# An Antibody Fv on a Glutamine Amidotransferase Type-2 Domain

The target is a bacterial glutamine amidotransferase type-2 domain-containing protein, and the binder is an antibody Fv made of a VH and a VL chain. Residues are numbered sequentially along each chain as shown.

Target: MKEFCGIFGVCGDVEAARRAYLGLYALQHRGQESSGIAASDGSKITVHRGMGLVRSVFATEDPFDRLRGSIAIGHNR

Starting binder: VH: QVQLVQSGAEVRKPGASVKVSCKASGDFGEDDSISWVRQAPGQGLEWMGSIIPVKDKTAYAQKFQGRVTITADESTSTAYMELSSLRSEDTAIYYCARSHIRDNAFYSWGKGTLVTVSS VL: DIQMTQSPSTLSASIGDRVTITCRASEGILRYVAWYQQKPGKAPKLLIYKASNLQSGAPSRFSGSGSGTDFTLTISSLQPDDFATYYCQQAIVSPFTFGGGTKLEIK

Predicted structure:
């Protein structure tokens, strides 16, 4: 059985990290300890993660500035 | 201070196509986006699609997928929107609008191009 | 698609009033909301981006607030030039959907 607690992947989209965020938001649970998104432009990977609910982790002013590229994977724990 | 200059009003019959141009002042930046937003008489704003000219990346609203084609020419700083298989419901003012993909807020708008579809 | 529910659809107010217009997103969009003013026969004009940032050239009596799903545009002291239609827009991902608009009329 495939079961990933709060894993969400996006490819082929310039808004990949933002769509991963929306996926994590929809999947999150009140007991979540952390969340993160990794994004790639095909040559490098960038990451934004932290403790707490998805909304809190990504509540910085420009959370997607460094999460560029068409591939993104989000994870809730 | 960024200006967008749109082509003039168009009249078409149902089933025809129309192509509207939008010339920007200055060159497109890497993360600049040109969107097309329409407004039917007495109605609200409807986003149709966009292009990031430097990256040649497009996005379309599902409603217009297959009927709209958005292109850009970097050398002339001009974006184009072509809408095919026109219907009377497509009668609207068509705006182009410029944003940066960081915030996707339309900070500059053309004056709009009236497209009238009538038999 | 993310829906933006704007209220009220019509608002009557007097010069000098404090006016509040609200928008609700169908999903959590953080602070990715923009607000526009549109006068008859004119293109929309950006007032606020990222929920609370005043656009250059917009009057300081306009302010925005909110995050997540609930957002507010406020005019602190209504002026004659402010009678127009106002739109919110979600700006997190395409398609960049707009609210239905609020027509602000003189009482």
């Amino acid at each position: 059985m495939k079961e990933f607690c709060g894993i969400f992947g996006v490819c082929g989209d310039v808004e990949a990290a933002r769509r991963a965020y929306l996926g994590l938001y929809a999947l999150q649970h009140r007991g979540q300890e952390s969340s993160g998104i990794a994004a790639s432009d095909g040559s490098k990977i960038t990451v934004h993660r932290g403790m707490g609910l998805v909304r809190s982790v990504f509540a910085t002013e420009d959370p997607f500035d460094r999460l560029r590229g068409s591939i993104a994977i989000g994870h809730n724990r | 201070q960024v200006q967008l200059v749109q082509s003039g009003a168009e009249v078409r019959k149902p089933g025809a196509s129309v192509k509207v141009s939008c010339k920007a002042s200055g060159d497109f930046g890497e993360d600049d986006s040109i969107s097309w937003v329409r407004q039917a008489p007495g109605q609200g704003l409807e986003w149709m699609g966009s292009i990031i000219p430097v990256k040649d990346k497009t996005a379309y609203a599902q409603k217009f997928q297959g009927r709209v084609t958005i292109t850009a020419d970097e050398s002339t700083s001009t974006a184009y929107m072509e809408l095919s298989s026109l219907r009377s419901e497509d009668t609207a003012i068509y705006y182009c609008a410029r944003s940066h993909i960081r915030d996707n807020a339309f900070y500059s708008w053309g004056k709009g191009t009236l497209v009238t579809v009538s038999s | 698609d993310i829906q933006m529910t704007q209220s009220p659809s019509t608002l009557s107010a007097s010069i000098g009033d404090r006016v509040t217009i609200t928008c609700r997103a169908s999903e959590g969009i953080l602070r990715y909301v923009a607000w526009y003013q549109q006068k008859p026969g004119k293109a929309p004009k950006l007032l606020i981006y990222k929920a609370s940032n005043l656009q250059s050239g917009a009057p300081s009596r306009f302010s925005g607030s909110g995050s997540g799903t609930d957002f507010t545009l406020t005019i602190s002291s209504l002026q004659p030039d402010d009678f127009a239609t106002y739109y919110c827009q979600q700006a997190i991902v395409s398609p960049f959907t707009f609210g239905g608009g609020t027509k602000l009329e003189i009482k």

All structures and effects below come from a structure prediction model, not from measurement, and real binding may differ.

## VH CDR2 and CDR3, with VL Y32

Round 1 pairs VH I101→L, in CDR-H3, with VL Y32→W, in CDR-L1. When both are introduced into the starting binder, which is the first working design, predicted binding to the target is left essentially unchanged. VH I101 reaches target R18 through its backbone, and L101 keeps that bond while adding contact with target V14. VL Y32 lies against target R18 and F64, and W32 does the same. Each substitution swaps like for like, one aliphatic and one aromatic, which probably explains the small effect. The working design stays as it was.

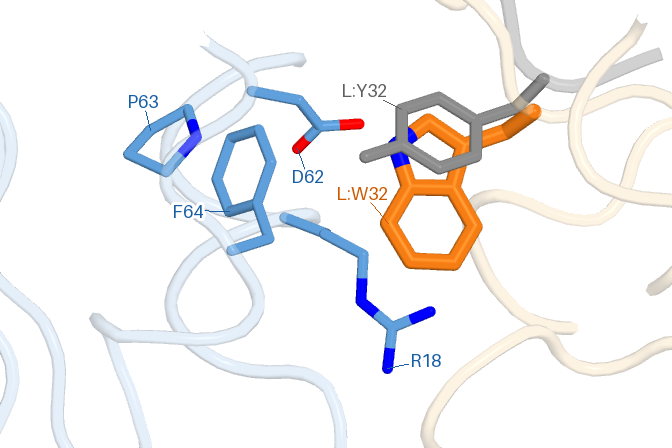
VL Y32→W, with the old side chain in gray, the new one in orange and target residues R18, D62, P63 and F64 in blue. These views use one predicted model apiece and draw its polar contacts as dashes; the text goes by what most predictions agree on, which may be fewer bonds.

Round 2 puts VH T58→R, in CDR-H2, and VH H100→N, in CDR-H3, into the binder, and predicted affinity for the target holds. Neither original residue has a lasting contact with the target, and neither replacement finds one. A long, charged arginine gains nothing here, presumably because no partner is within its reach. Small shifts in contacts elsewhere bring no net change, and the pair is not carried forward.

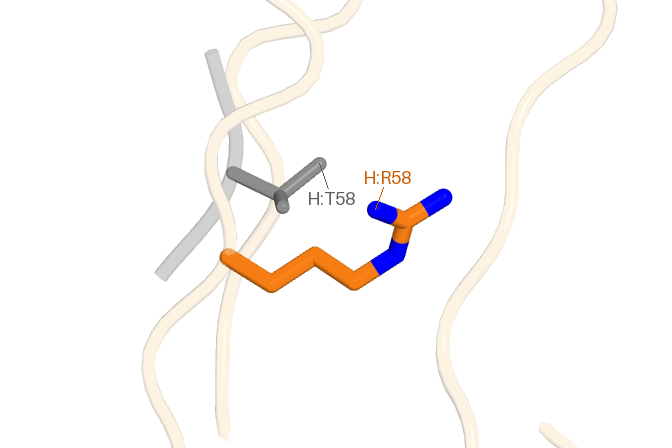
VH T58→R, with no target residue close enough to be drawn.

Round 3 is a single change in CDR-H3. In silico, VH R102→K should not alter affinity for the target. R102 forms a salt bridge with target D65, lies against the same residue, and bonds to target R18 through its backbone. K102 keeps all three contacts. The likely lesson is that this position needs a positive charge opposite an acid, and that either basic side chain can supply it. The arginine stays in the working design.

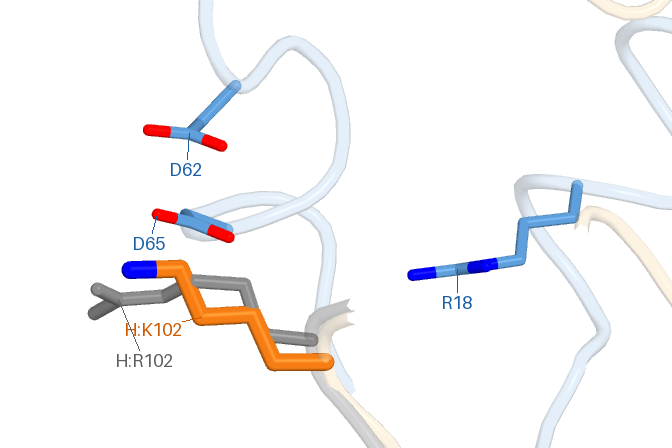
VH R102→K, with target residues R18, D62 and D65.

## VL CDR3 against R18 and E15

Round 4 changes two nonpolar residues of CDR-L3 to polar ones, VL I92→Q and VL F96→Y. Following these substitutions, predicted binding to the target is enhanced. I92 lies against target R18, Y21 and L22, and its backbone bonds to R18. Q92 keeps the backbone bond and the contact with R18, gives up Y21 and L22, and adds a side-chain hydrogen bond to the backbone of R18. F96 only grazes target E15, whereas Y96 hydrogen-bonds to it. Polar groups probably suit this charged stretch better than purely nonpolar ones, although the pair cannot show which change matters more. Both enter the working design.

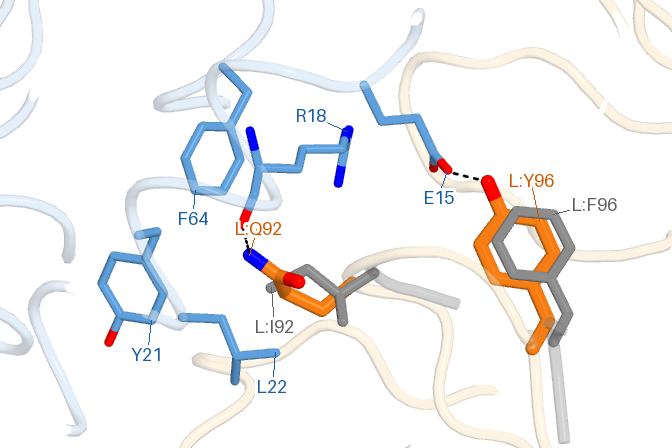
VL I92→Q and F96→Y, with target residues E15, R18, Y21, L22 and F64.

## CDR1 of both chains, with VH N104

Round 5 joins VH D31→Y, in CDR-H1, to VL L30→W, in CDR-L1. Introduce them and what you get is a sharp decline in predicted binding. D31 holds a salt bridge with target R68, and L30 sits among target Y21, R55, F58 and F64. The model places neither new side chain with confidence, so their contacts cannot be read. Tyrosine lacks the negative charge that pairs with R68, and tryptophan may be too bulky for the space leucine fills. The two effects cannot be separated, and the working design keeps D31 and L30.

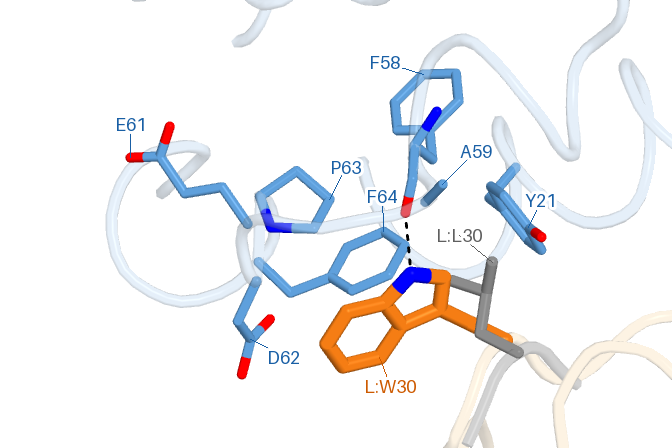
VL L30→W, with target residues Y21, F58, A59, E61, D62, P63 and F64.

Round 6 combines VH N104→L, in CDR-H3, with VL G28→F, in CDR-L1. When they are introduced into the working design, binding to the target is predicted to weaken. N104 makes only slight contact with target E15 and R18, and L104 does no better. G28 skims target Y21, L22 and Y25, while F28 settles against Y25. The contacts gained do not explain the loss, and nothing here shows which substitution is responsible. Both are set aside.

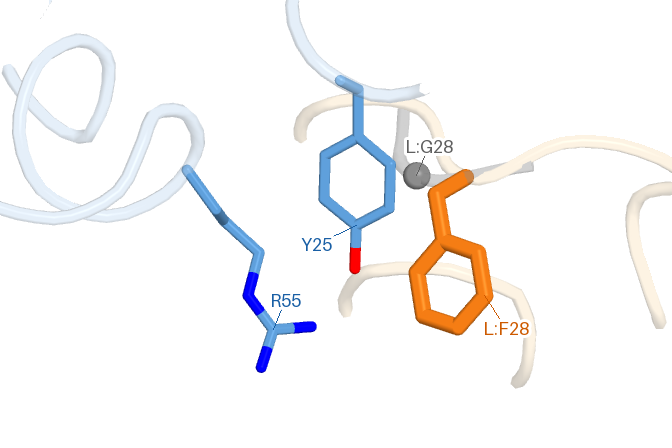
VL G28→F, with target residues Y25 and R55.

Round 7 returns to the same CDR-L1 position. When you put VL G28→A into the binder, predicted affinity for the target holds. The small methyl group of A28 rests on target Y25, a modest nonpolar contact that seems to add little. Elsewhere the charged contacts rearrange: VH R102 loses its salt bridge with target D65, while VL K50 gains one with the same residue. That exchange may help to keep the balance level. Glycine remains in the working design.

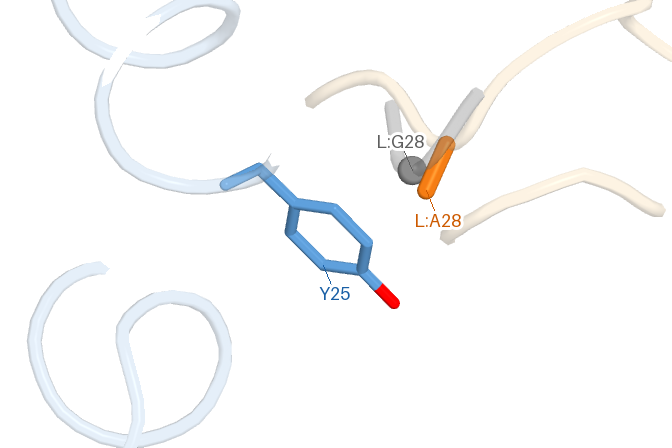
VL G28→A, with target residue Y25.

## VH CDR2 beside V14

Round 8 concerns a residue of CDR-H2. In silico, VH K57→S should raise affinity for the target. K57 lies along target V14, and S57 touches it only lightly, so the contacts alone do not account for the gain. One possible reason is that a charged lysine is poorly suited to a nonpolar valine, and a small neutral side chain avoids the mismatch. S57 joins the working design.

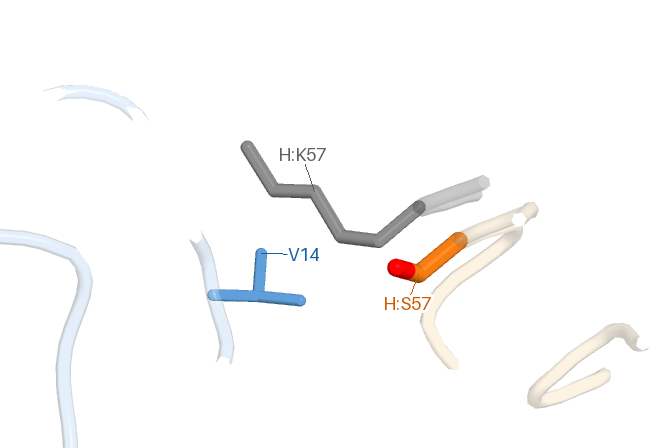
VH K57→S, with target residue V14.

## VL CDR1 and its neighbors

Round 9 brings together VH G29→S, in CDR-H1, and VL G28→D, in CDR-L1. Following these substitutions, predicted binding to the target is enhanced. VH position 29 has no lasting contact with the target before or after. At VL position 28, glycine's light touch gives way to a salt bridge between D28 and target R55, a hydrogen bond to Y21, and contact with Y21, Y25 and R55. An acid facing an arginine is the natural explanation, though G29→S came along and its share is unknown. Both are carried forward.

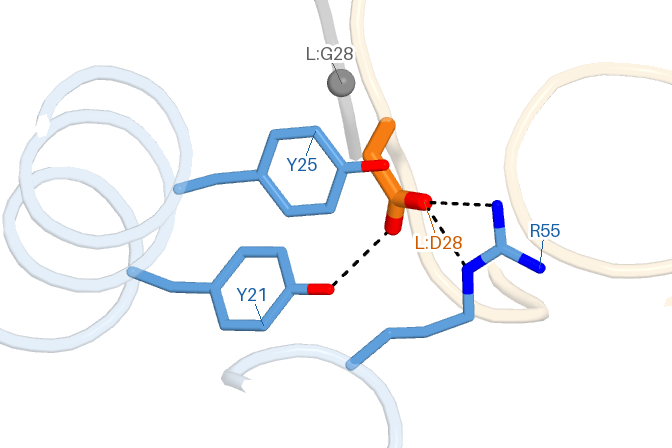
VL G28→D, with target residues Y21, Y25 and R55.

Round 10 alters two CDR-L1 residues, VL L30→V and VL Y32→I. Introduce them and what you get is a steep decline in predicted binding. L30 touches target Y21, R55, F58 and F64, but V30 keeps only Y21. Y32 lies against F64, while I32 merely brushes R18. The shorter valine and the loss of an aromatic ring both plausibly weaken the hold on this nonpolar patch. The working design is unchanged.

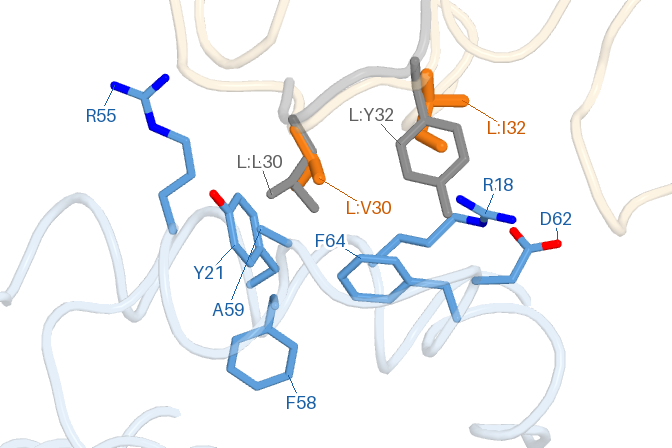
VL L30→V and Y32→I, with target residues R18, Y21, R55, F58, A59, D62 and F64.

Round 11 pairs VH D31→L, in CDR-H1, with VL L30→I, in CDR-L1. When they are introduced into the working design, binding to the target is predicted to weaken severely. L31 only grazes target R68, where D31 formed a salt bridge, because leucine has no charge to offer. I30 stays against Y21 and F64 but loses R55 and F58. Either loss could contribute, and the pair does not divide the blame. Neither substitution is kept.

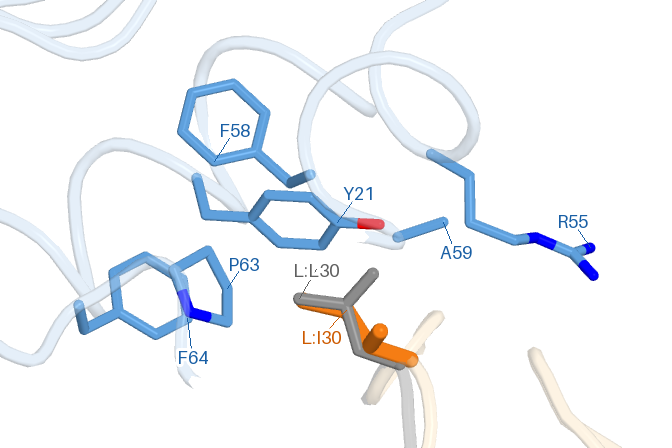
VL L30→I, with target residues Y21, R55, F58, A59, P63 and F64.

Round 12 tests CDR-H3 again. When you put VH I101→D into the binder, predicted affinity for the target falls. D101 keeps the backbone bond to target R18 and gains a salt bridge with R68. Meanwhile, VL R31 and K50 both lose their salt bridges with target E61, and VH R102 loses contact with D62. The new charge pair probably does not repay those losses. Isoleucine stays.

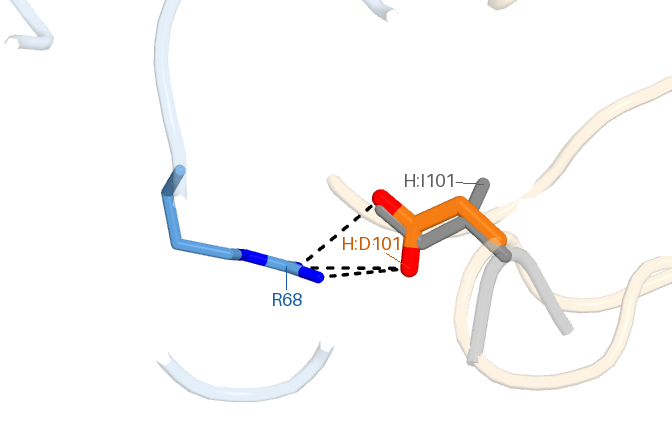
VH I101→D, with target residue R68.

Round 13 isolates one of the earlier changes. In silico, VL L30→V alone should lower affinity for the target. V30 holds on to target Y21 and picks up A59, but loses R55, F58 and F64. The shorter side chain probably fills the site less well. The predicted loss is smaller than when Y32→I came with it, which hints that Y32 matters too. L30 is retained.

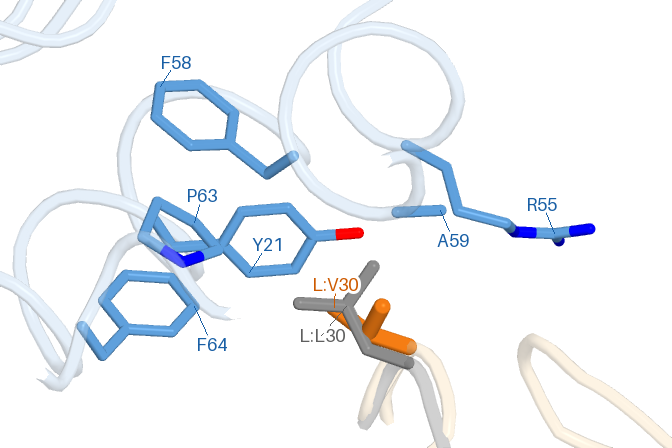
VL L30→V, with target residues Y21, R55, F58, A59, P63 and F64.

Round 14 stays at that position. Following VL L30→E, predicted binding to the target is greatly reduced. The model gives E30 no trustworthy placement, so its contacts remain unknown. A negative charge is likely to fit badly where leucine meets F58 and F64, even with R55 nearby. The working design keeps its leucine.

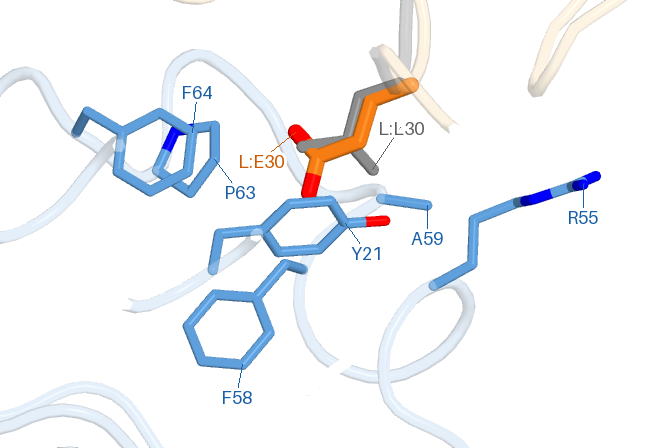
VL L30→E, laid onto the earlier design's pose, with target residues Y21, R55, F58, A59, P63 and F64.

Round 15 couples VH S57→N, in CDR-H2, with VL Y32→T, in CDR-L1. Introduce them and what you get is a marked decline in predicted binding. N57 still rests on target V14, as S57 does. T32 gives up F64 and only brushes R18. The missing aromatic ring is the more visible loss, but N57 cannot be cleared, since the two were changed together. Neither is adopted.

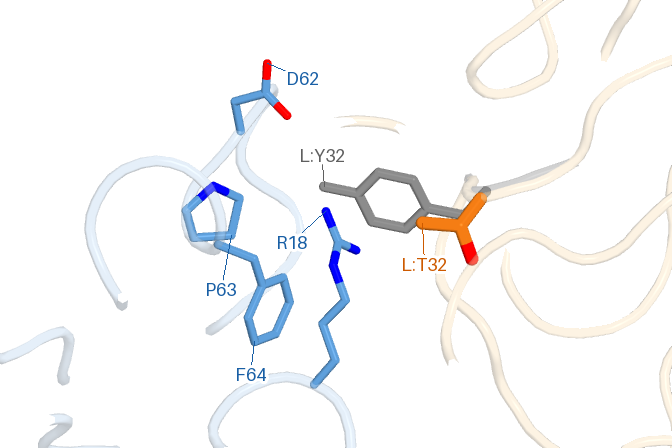
VL Y32→T, with target residues R18, D62, P63 and F64.

The working design from round 9 is therefore the best overall, and it is predicted to bind far better than the starting binder. It carries VH G29→S and K57→S, with VL G28→D, I92→Q and F96→Y.

Final binder: VH: QVQLVQSGAEVRKPGASVKVSCKASGDFSEDDSISWVRQAPGQGLEWMGSIIPVKDSTAYAQKFQGRVTITADESTSTAYMELSSLRSEDTAIYYCARSHIRDNAFYSWGKGTLVTVSS VL: DIQMTQSPSTLSASIGDRVTITCRASEDILRYVAWYQQKPGKAPKLLIYKASNLQSGAPSRFSGSGSGTDFTLTISSLQPDDFATYYCQQAQVSPYTFGGGTKLEIK

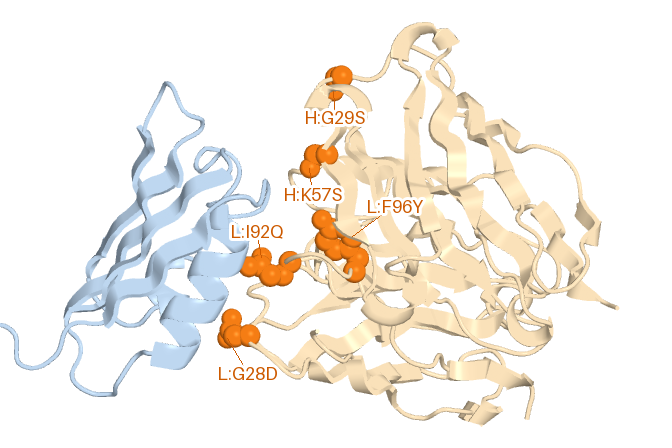
The whole final complex, with the target in pale blue, the binder in pale orange and the side chains that differ from the start as orange spheres.

## What this target wants from a binder

The predictions favor a nonpolar center ringed by matched charges. At the center is VL L30, against target Y21, R55, F58 and F64. Leucine is the best choice seen there: valine alone is predicted to cost affinity and glutamate to cost far more, while isoleucine and tryptophan fared badly only in company with changes at VH D31. Beside it, VL Y32 favors an aromatic side chain. Tryptophan appears tolerated, whereas isoleucine and threonine came with steep predicted losses, each alongside another change.

Around this center, charge should oppose charge. An acid at VL position 28 suits target R55, where alanine adds nothing. An acid at VH position 31 suits R68, though its replacements were never tested alone. A basic residue at VH position 102 suits the acidic D65, and lysine serves as well as arginine. At VH position 101, an aliphatic residue is favored over aspartate, despite the salt bridge aspartate gains.

In CDR-L3, polar side chains at VL positions 92 and 96 suit R18 and E15, with the credit shared between them. At VH position 57, small, neutral serine is favored over lysine beside V14; asparagine remains unresolved. The patterns to avoid are a charge in the nonpolar center, a shortened side chain at VL position 30, and the loss of an acid that faces an arginine. A new contact is not enough by itself, because it may come at the expense of others.